Engineer: The target is the chemotaxis protein CheW from Lentibacillus: MDEMIKVIVCQLDNQTYGVDVQHVLSIEEMTSLTPVPKASEFIKGILYLRGDMIPVIDLKERLEIRGQKNASTQRIVIVMLDDVQAGFIVDAATDVIDIETSTIEEAPELLGSIDKTFIQGVAKRENDILILLDLVKVLNFEETNEVKQLEEDLSEAQETN

The starting nanobody, numbered sequentially like the target, is: QVQLVESGGGSAQPGGSLRLSCAVSGSISSLINVGWFRQAPGKQRELVARILEDPDVINYADSVKGRFTISRDNGWNTVYLQSNSLKPEDSAVYYCNVFEFSAEELLFLAYWGQGTQVTVSS

This is the structural model for those sequences.
């Protein structure tokens, strides 16, 4: 069939991943984050963006990908998780491409060290394989609720101050 | 440089309608999507509706499904939000948004308008 999705091409360490544009609100340059005391380790801080306070997660840390951080090319991918925003740090965001949905297959059980529950699928291309991440599923139910609670707490503090 | 100018905001009674317009000017390299967001006082900015370019996939926030309709002209010079059955909860500043990718600069760029106020009496 001829159905297509748009995918943002990202780097995590030295590997290329795809993220479905459908869930992406924007991509921002990496900047200093405001620390959040007592937040879980996966929450790196708060990004202030156009009047919003957005919790930011280091995607490599969340996916347990070991590697050097690349400060000069890092980006923050802003995603809508249900009704809250979250940012995911990636090492680079370098392209946007169209993928035919018919070429997307289920991830193999043994796809590197990445938990298969984080993977939407694998797109086969002429010269390579593109791993499609499901950023909506990268956080489990409890972690998603933690992000929602943090956003509520930050909004409440902004209103009282 | 891309510029966005919203219009059509104003006051409405509950159950009323407003049609928001966003005039898009400037050069867009590779359009990804256009959309409408809103922000009420003390709340985070939230997506209302958006259209992905090619294919035209339309997404709505659950809170507006069936009541709001996003559309655009053939040239993507104007984006509309027809807002029907308005509720006091719809009161907010509404922002137009354009998201693009520039392959020459290797940059993802988001543009925002200045916003237009929608106020629905309680």
């Amino acid at each position: 069939m001829d159905e297509m999705i748009k995918v943002i091409v990202c780097q995590l360490d030295n590997q290329t991943y795809g993220v479905d544009v459908q869930h992406v609100l924007s991509i921002e340059e990496m900047t200093s984050l405001t620390p959040v005391p007592k937040a879980s380790e996966f929450i790196k801080g708060i990004l202030y963006l156009r009047g919003d306070m957005i919790p930011v997660i280091d995607l490599k840390e969340r996916l347990e990908i070991r590697g050097q951080k690349n400060a000069s090319t890092q980006r923050i991918v802003i995603v809508m998780l249900d009704d809250v925003q979250a940012g995911f740090i990636v090492d680079a965001a370098t392209d946007v491409i169209d993928i035919e949905t018919s070429t997307i297959e289920e991830a193999p059980e043994l796809l590197g060290s990445i938990d298969k529950t984080f993977i939407q699928g694998v797109a086969k291309r002429e010269n390579d394989i593109l791993i499609l991440l499901d950023l909506v599923k990268v956080l489990n139910f409890e972690e998603t609720n933690e992000v929602k609670q943090l956003e509520e707490d930050l909004s409440e503090a902004q209103e009282t101050n | 440089q891309v510029q966005l100018v919203e219009s059509g905001g104003g006051s409405a009674q509950p159950g009323g309608s407003l049609r928001l317009s966003c005039a898009v000017s400037g050069s867009i390299s590779s359009l990804i999507n256009v959309g409408w967001f809103r922000q009420a006082p003390g709340k985070q900015r939230e997506l209302v509706a958006r259209i992905l370019e090619d294919p035209d996939v339309i997404n709505y926030a659950d809170s507006v499904k069936g009541r709001f309709t996003i559309s655009r002209d053939n040239g993507w010079n104007t984006v509309y939000l027809q807002s029907n059955s308005l509720k006091p909860e719809d009161s907010a500043v509404y922002y137009c948004n354009v998201f693009e990718f520039s392959a020459e600069e290797l940059l993802f760029l988001a543009y925002w308008g200045q916003g237009t106020q929608v106020t629905v009496s309680s």

Analyst: All structures and binding effects here come from computation rather than measurement.

Engineer: How does F99S/L107Q alter the way the binder recognises the target?

Analyst: Predicted recognition worsens sharply. In the binder's CDR3, F99 lies against target V24, S26 and I27, while L107 only grazes target E29 and R75. The variant has no reliable pose. Losing the aromatic ring is a plausible cause, but the edits aren't separated.

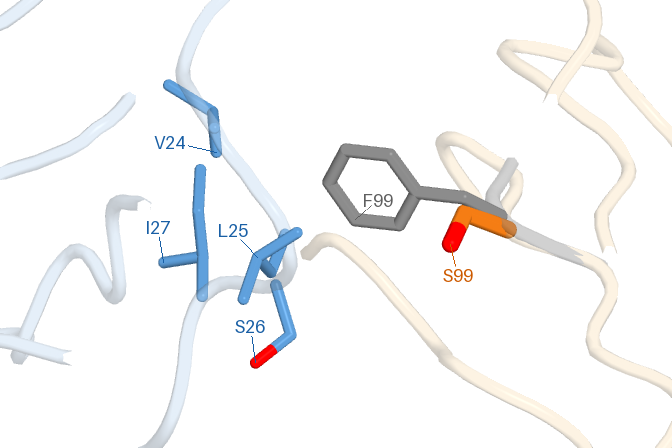
F99S beside target V24, S26 and I27, with the old side chain gray, the new one orange and target residues blue. In every panel, a dashed line is a polar contact in that particular model; the text counts only contacts that most of the models share.

Engineer: Does N33E/L107Y improve the starting design's binding, or is it a liability?

Analyst: It's a serious predicted liability. N33, in CDR1, only brushes target V21, and L107 is similarly peripheral. With no dependable pose for the variant, those faint contacts don't explain the drop.

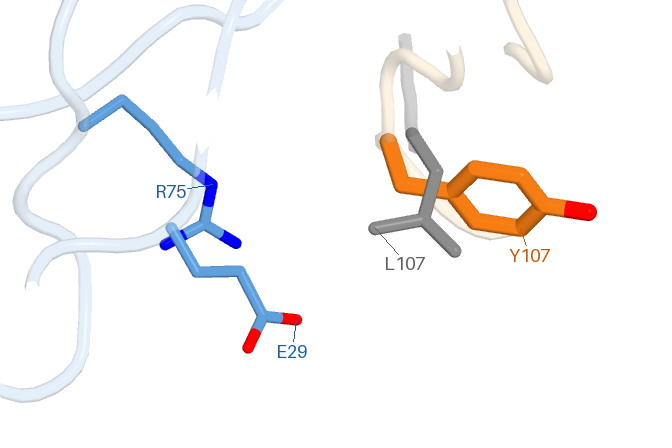
L107Y near target E29 and R75.

Engineer: Is binding lost with F108P?

Analyst: Yes, predicted binding declines steeply, with no convincing pose. This CDR3 ring nestles against target I8, I27, A93, D95 and V96. Proline probably leaves that largely hydrophobic patch unfilled, and may distort the loop.

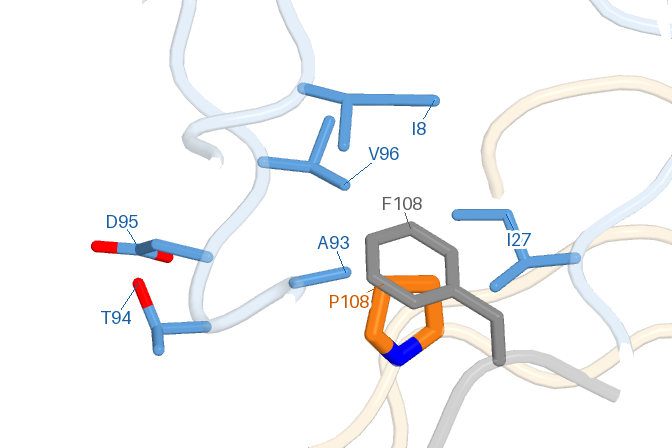
F108P among target I8, I27 and A93 to V96.

Engineer: What does D54I do to recognition?

Analyst: Modelled recognition improves, making this the working design. In CDR2, D54 has a backbone hydrogen bond to target K6, whereas isoleucine lies along target M4, I5 and K6, suggesting that this stretch suits nonpolar packing. Binder E53 gains a salt bridge to target K6 and binder L52 meets target Q22, though binder R50 loses some contacts.

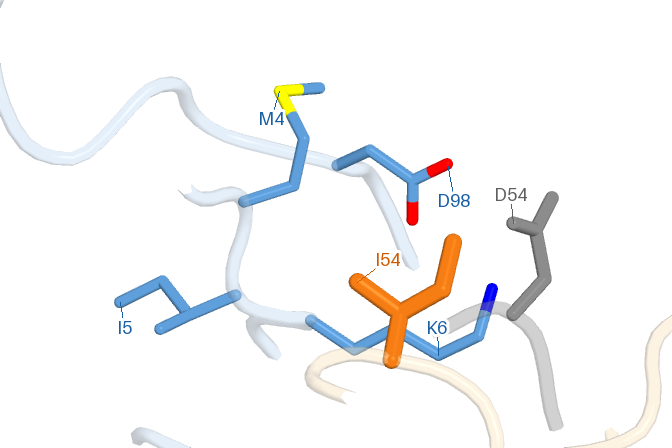
D54I beside target M4, I5 and K6.

Engineer: Is R50I/L52F a help or a liability?

Analyst: It's a major predicted liability. Both new CDR2 side chains find packing, I50 on target L25 and F52 on target V21, Q22 and V24. However, isoleucine cannot replace arginine's hydrogen bonds to the target backbone at Q22 and V24, and framework contacts also shift. The added packing may not repay those losses.

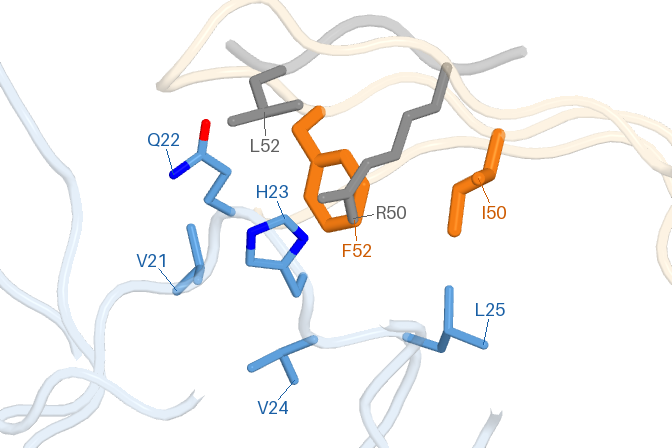
R50I/L52F along target V21 to L25.

Engineer: Is binding lost with L31V/L107E?

Analyst: No, it's predicted to be roughly preserved. E107 forms a salt bridge with target R75, while binder position 31 skims target K6 either way. The new charge pair comes with no clear net gain, so the working design keeps only D54I.

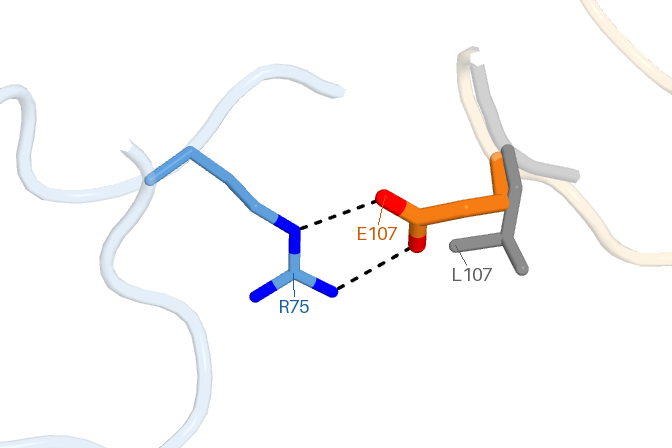
L107E beside target R75.

Engineer: How does L52M/F101M affect recognition?

Analyst: Computed recognition is far worse, and no pose is trustworthy. Beforehand, binder L52 rests on target Q22, and F101 in CDR3 covers target T94, D95 and V96. Flexible methionine may be a poor substitute for the flat ring, though either edit could be responsible.

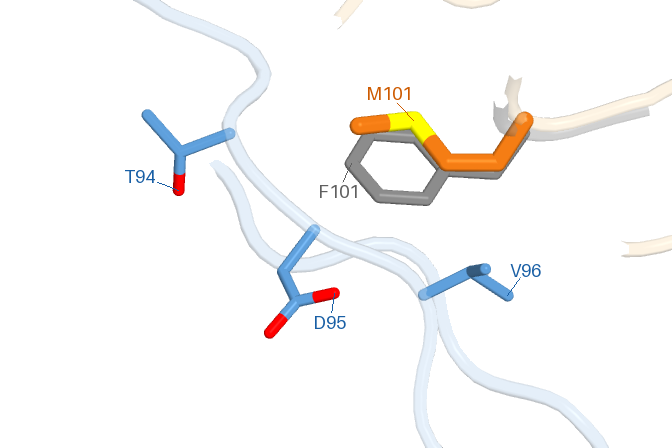
F101M beside target T94, D95 and V96.

Engineer: Does N59W improve binding or hinder it?

Analyst: It greatly hinders predicted binding. N59 in CDR2 scarcely reaches target Q22, and the variant cannot be placed reliably. Tryptophan may be too bulky here, but the contacts don't establish that.

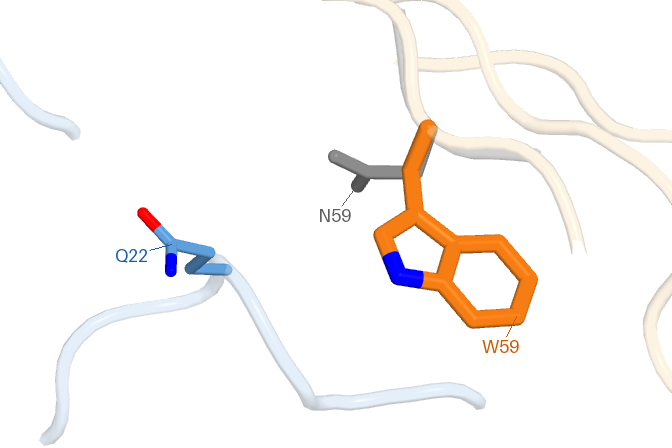
N59W near target Q22, overlaid on the earlier design's pose.

Engineer: Is binding lost with I32L/P55E?

Analyst: No, a gain is predicted, and both edits join the working design. In CDR1, residue 32 shifts its packing from target V21 to K6 and V96. In CDR2, P55 rests on target I5, whereas E55 lies against target M4 and hydrogen-bonds to its backbone. Either change could improve the fit around the target's N-terminal segment.

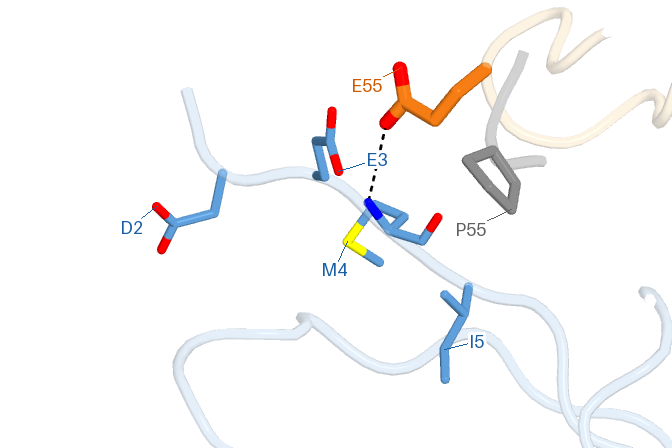
P55E alongside target D2 to I5.

Engineer: How does recognition respond to E53S/I54V?

Analyst: It worsens in the prediction. Serine gives up the salt bridge from binder E53 to target K6, while valine still meets target M4, I5 and K6. The missing charge is the more visible loss, although valine's smaller size could contribute.

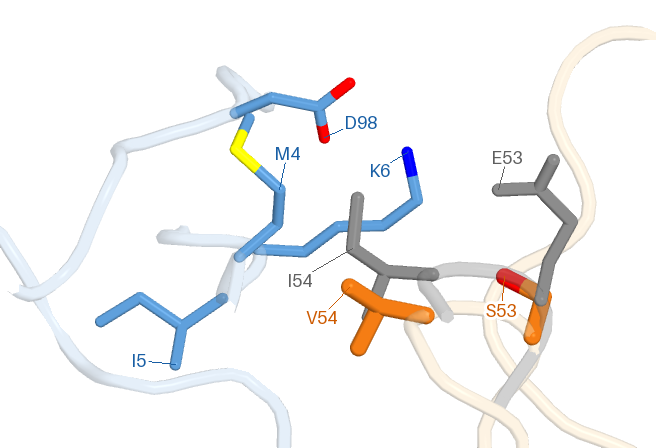
E53S/I54V near target M4, I5 and K6.

Engineer: Does S30E/V57K improve binding, or is it a liability?

Analyst: It improves predicted binding, and both edits are kept. S30 in CDR1 has no lasting contact, but E30 forms a salt bridge with target K6. V57 in CDR2 hardly meets target Q22, but K57 pairs with target E3 and hydrogen-bonds to the M4 backbone. Matching these opposite charges plausibly explains the gain.

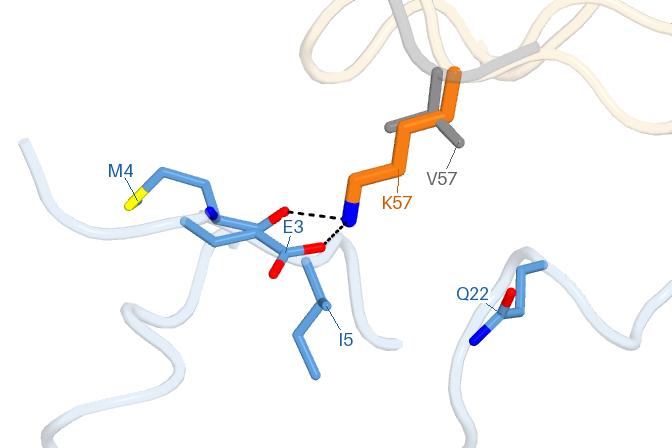
V57K with target E3, M4, I5 and Q22.

Engineer: Does binding suffer with L107E/L109Y?

Analyst: No, computed binding improves, and both enter the working design. E107 turns a glancing contact with target R75 into a salt bridge, despite the like charge of target E29 nearby. Binder residue 109 has no persistent contact before or after. Since L107E gives no clear gain alongside L31V, the bridge alone can't take the credit.

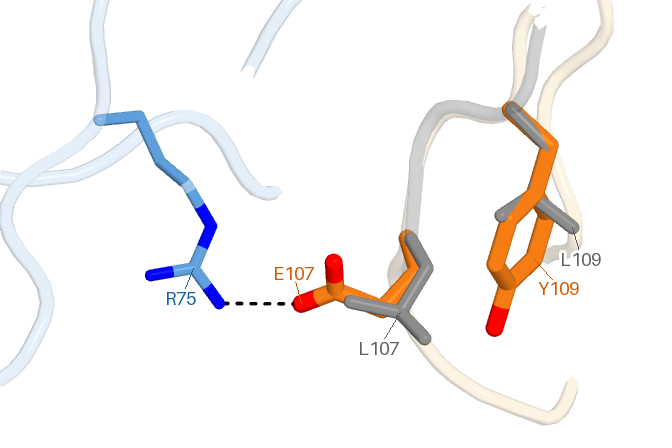
L107E/L109Y with target R75.

Engineer: How does E30H/L52Y alter recognition?

Analyst: Predicted recognition deteriorates badly. Histidine replaces the salt bridge to target K6 with a hydrogen bond. Tyrosine gives up leucine's packing on target V21 and bonds to the backbone of target Q22, while binder R50 loses its own bond there. Weaker charge pairing or competition for that backbone could be responsible.

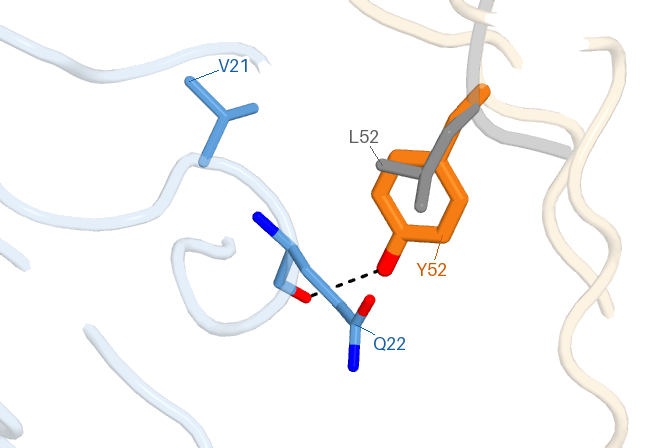
L52Y beside target V21 and Q22.

Engineer: Is L52K/L106I an improvement or a liability?

Analyst: It's a predicted liability. I106 in CDR3 sits more closely on target T94, but K52 retains only target Q22, losing V21. Binder R45 and K57 also each lose a hydrogen bond. Leucine may suit that nonpolar valine better than charged lysine does.

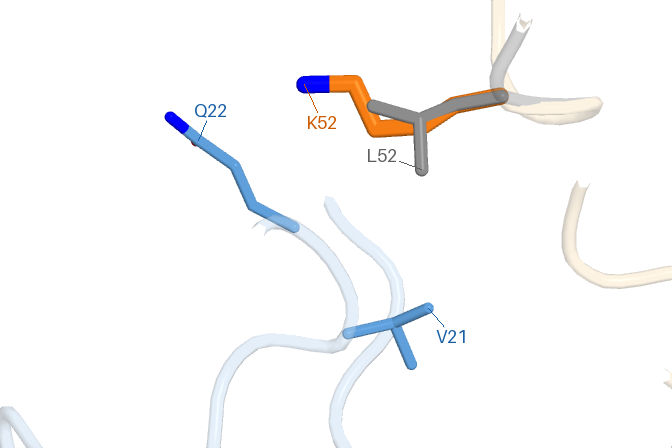
L52K beside target V21 and Q22.

Engineer: Is binding lost with E30V/I54E?

Analyst: Yes, expected binding falls heavily, leaving no credible pose. Valine cannot form a salt bridge with target K6, and glutamate puts a charge where isoleucine lies along target M4, I5 and K6. Both could hurt.

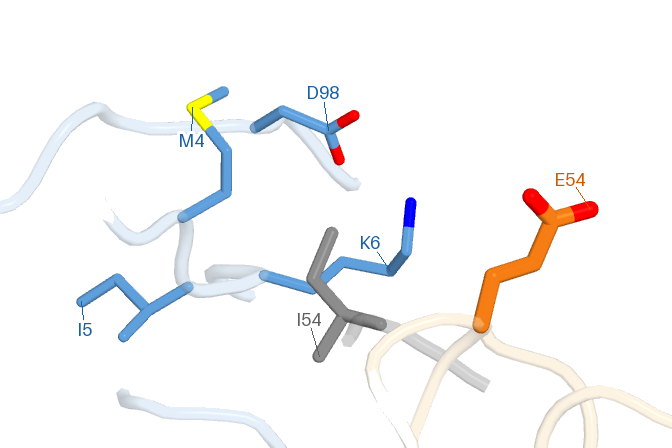
I54E near target M4, I5, K6 and D98, overlaid on the earlier design's pose.

Engineer: What happens to recognition with K57H/F99Y?

Analyst: Modelled recognition becomes much worse. H57 hydrogen-bonds to target Q22 in place of lysine's links to target E3 and M4. Y99 gains hydrogen bonds to target E28 and the I27 backbone, but loses packing on V24 and I27. These new bonds apparently fail to offset the lost charge pair and hydrophobic contact.

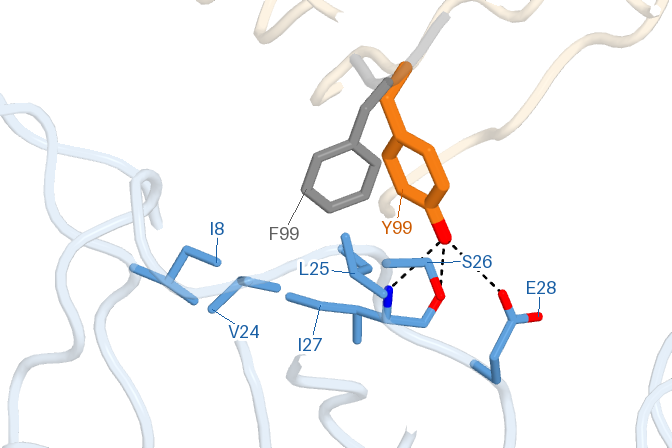
F99Y near target I8 and V24 to E28.

Engineer: Which design comes out best overall?

Analyst: The working design with S30E/I32L/D54I/P55E/V57K/L107E/L109Y has a confidently modelled interface and is predicted to bind far better than the start: QVQLVESGGGSAQPGGSLRLSCAVSGSISELLNVGWFRQAPGKQRELVARILEIEDKINYADSVKGRFTISRDNGWNTVYLQSNSLKPEDSAVYYCNVFEFSAEELEFYAYWGQGTQVTVSS

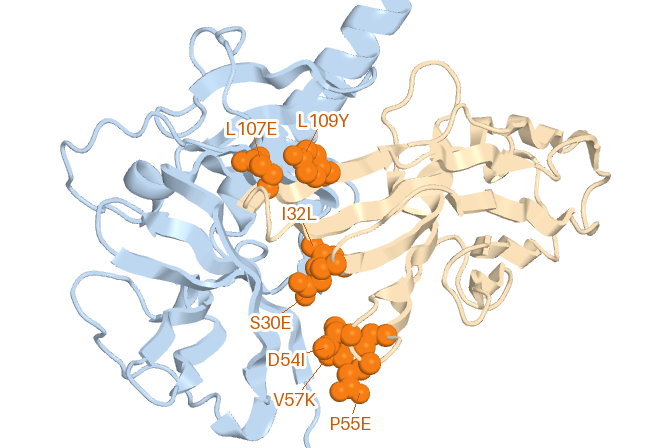
The whole final complex, with the target pale blue, the binder pale orange and side chains that differ from the start as orange spheres.

Engineer: What does this target want from a binder?

Analyst: The predictions favor phenylalanines at binder 99, 101 and 108, covering the target strands around I27 and V96. They favor hydrophobic I54 against the target's N-terminal segment, with L32 and E55 nearby, and E30 and K57 matching the charges of target K6 and E3. E107 can pair with target R75, though its own benefit is uncertain.

The best model also retains binder R50 for backbone hydrogen bonds and L52 for packing around target Q22. Its framework contributes too: F37 meets target L25, while Q39, Q44, R45 and W112 engage the target's R50 to M53 stretch.

The predictions argue against proline at binder 108 and tryptophan at 59. More tentatively, since the edits come in pairs, they discourage replacing binder R50, L52, F99 or F101, or removing the charges facing target E3 and K6.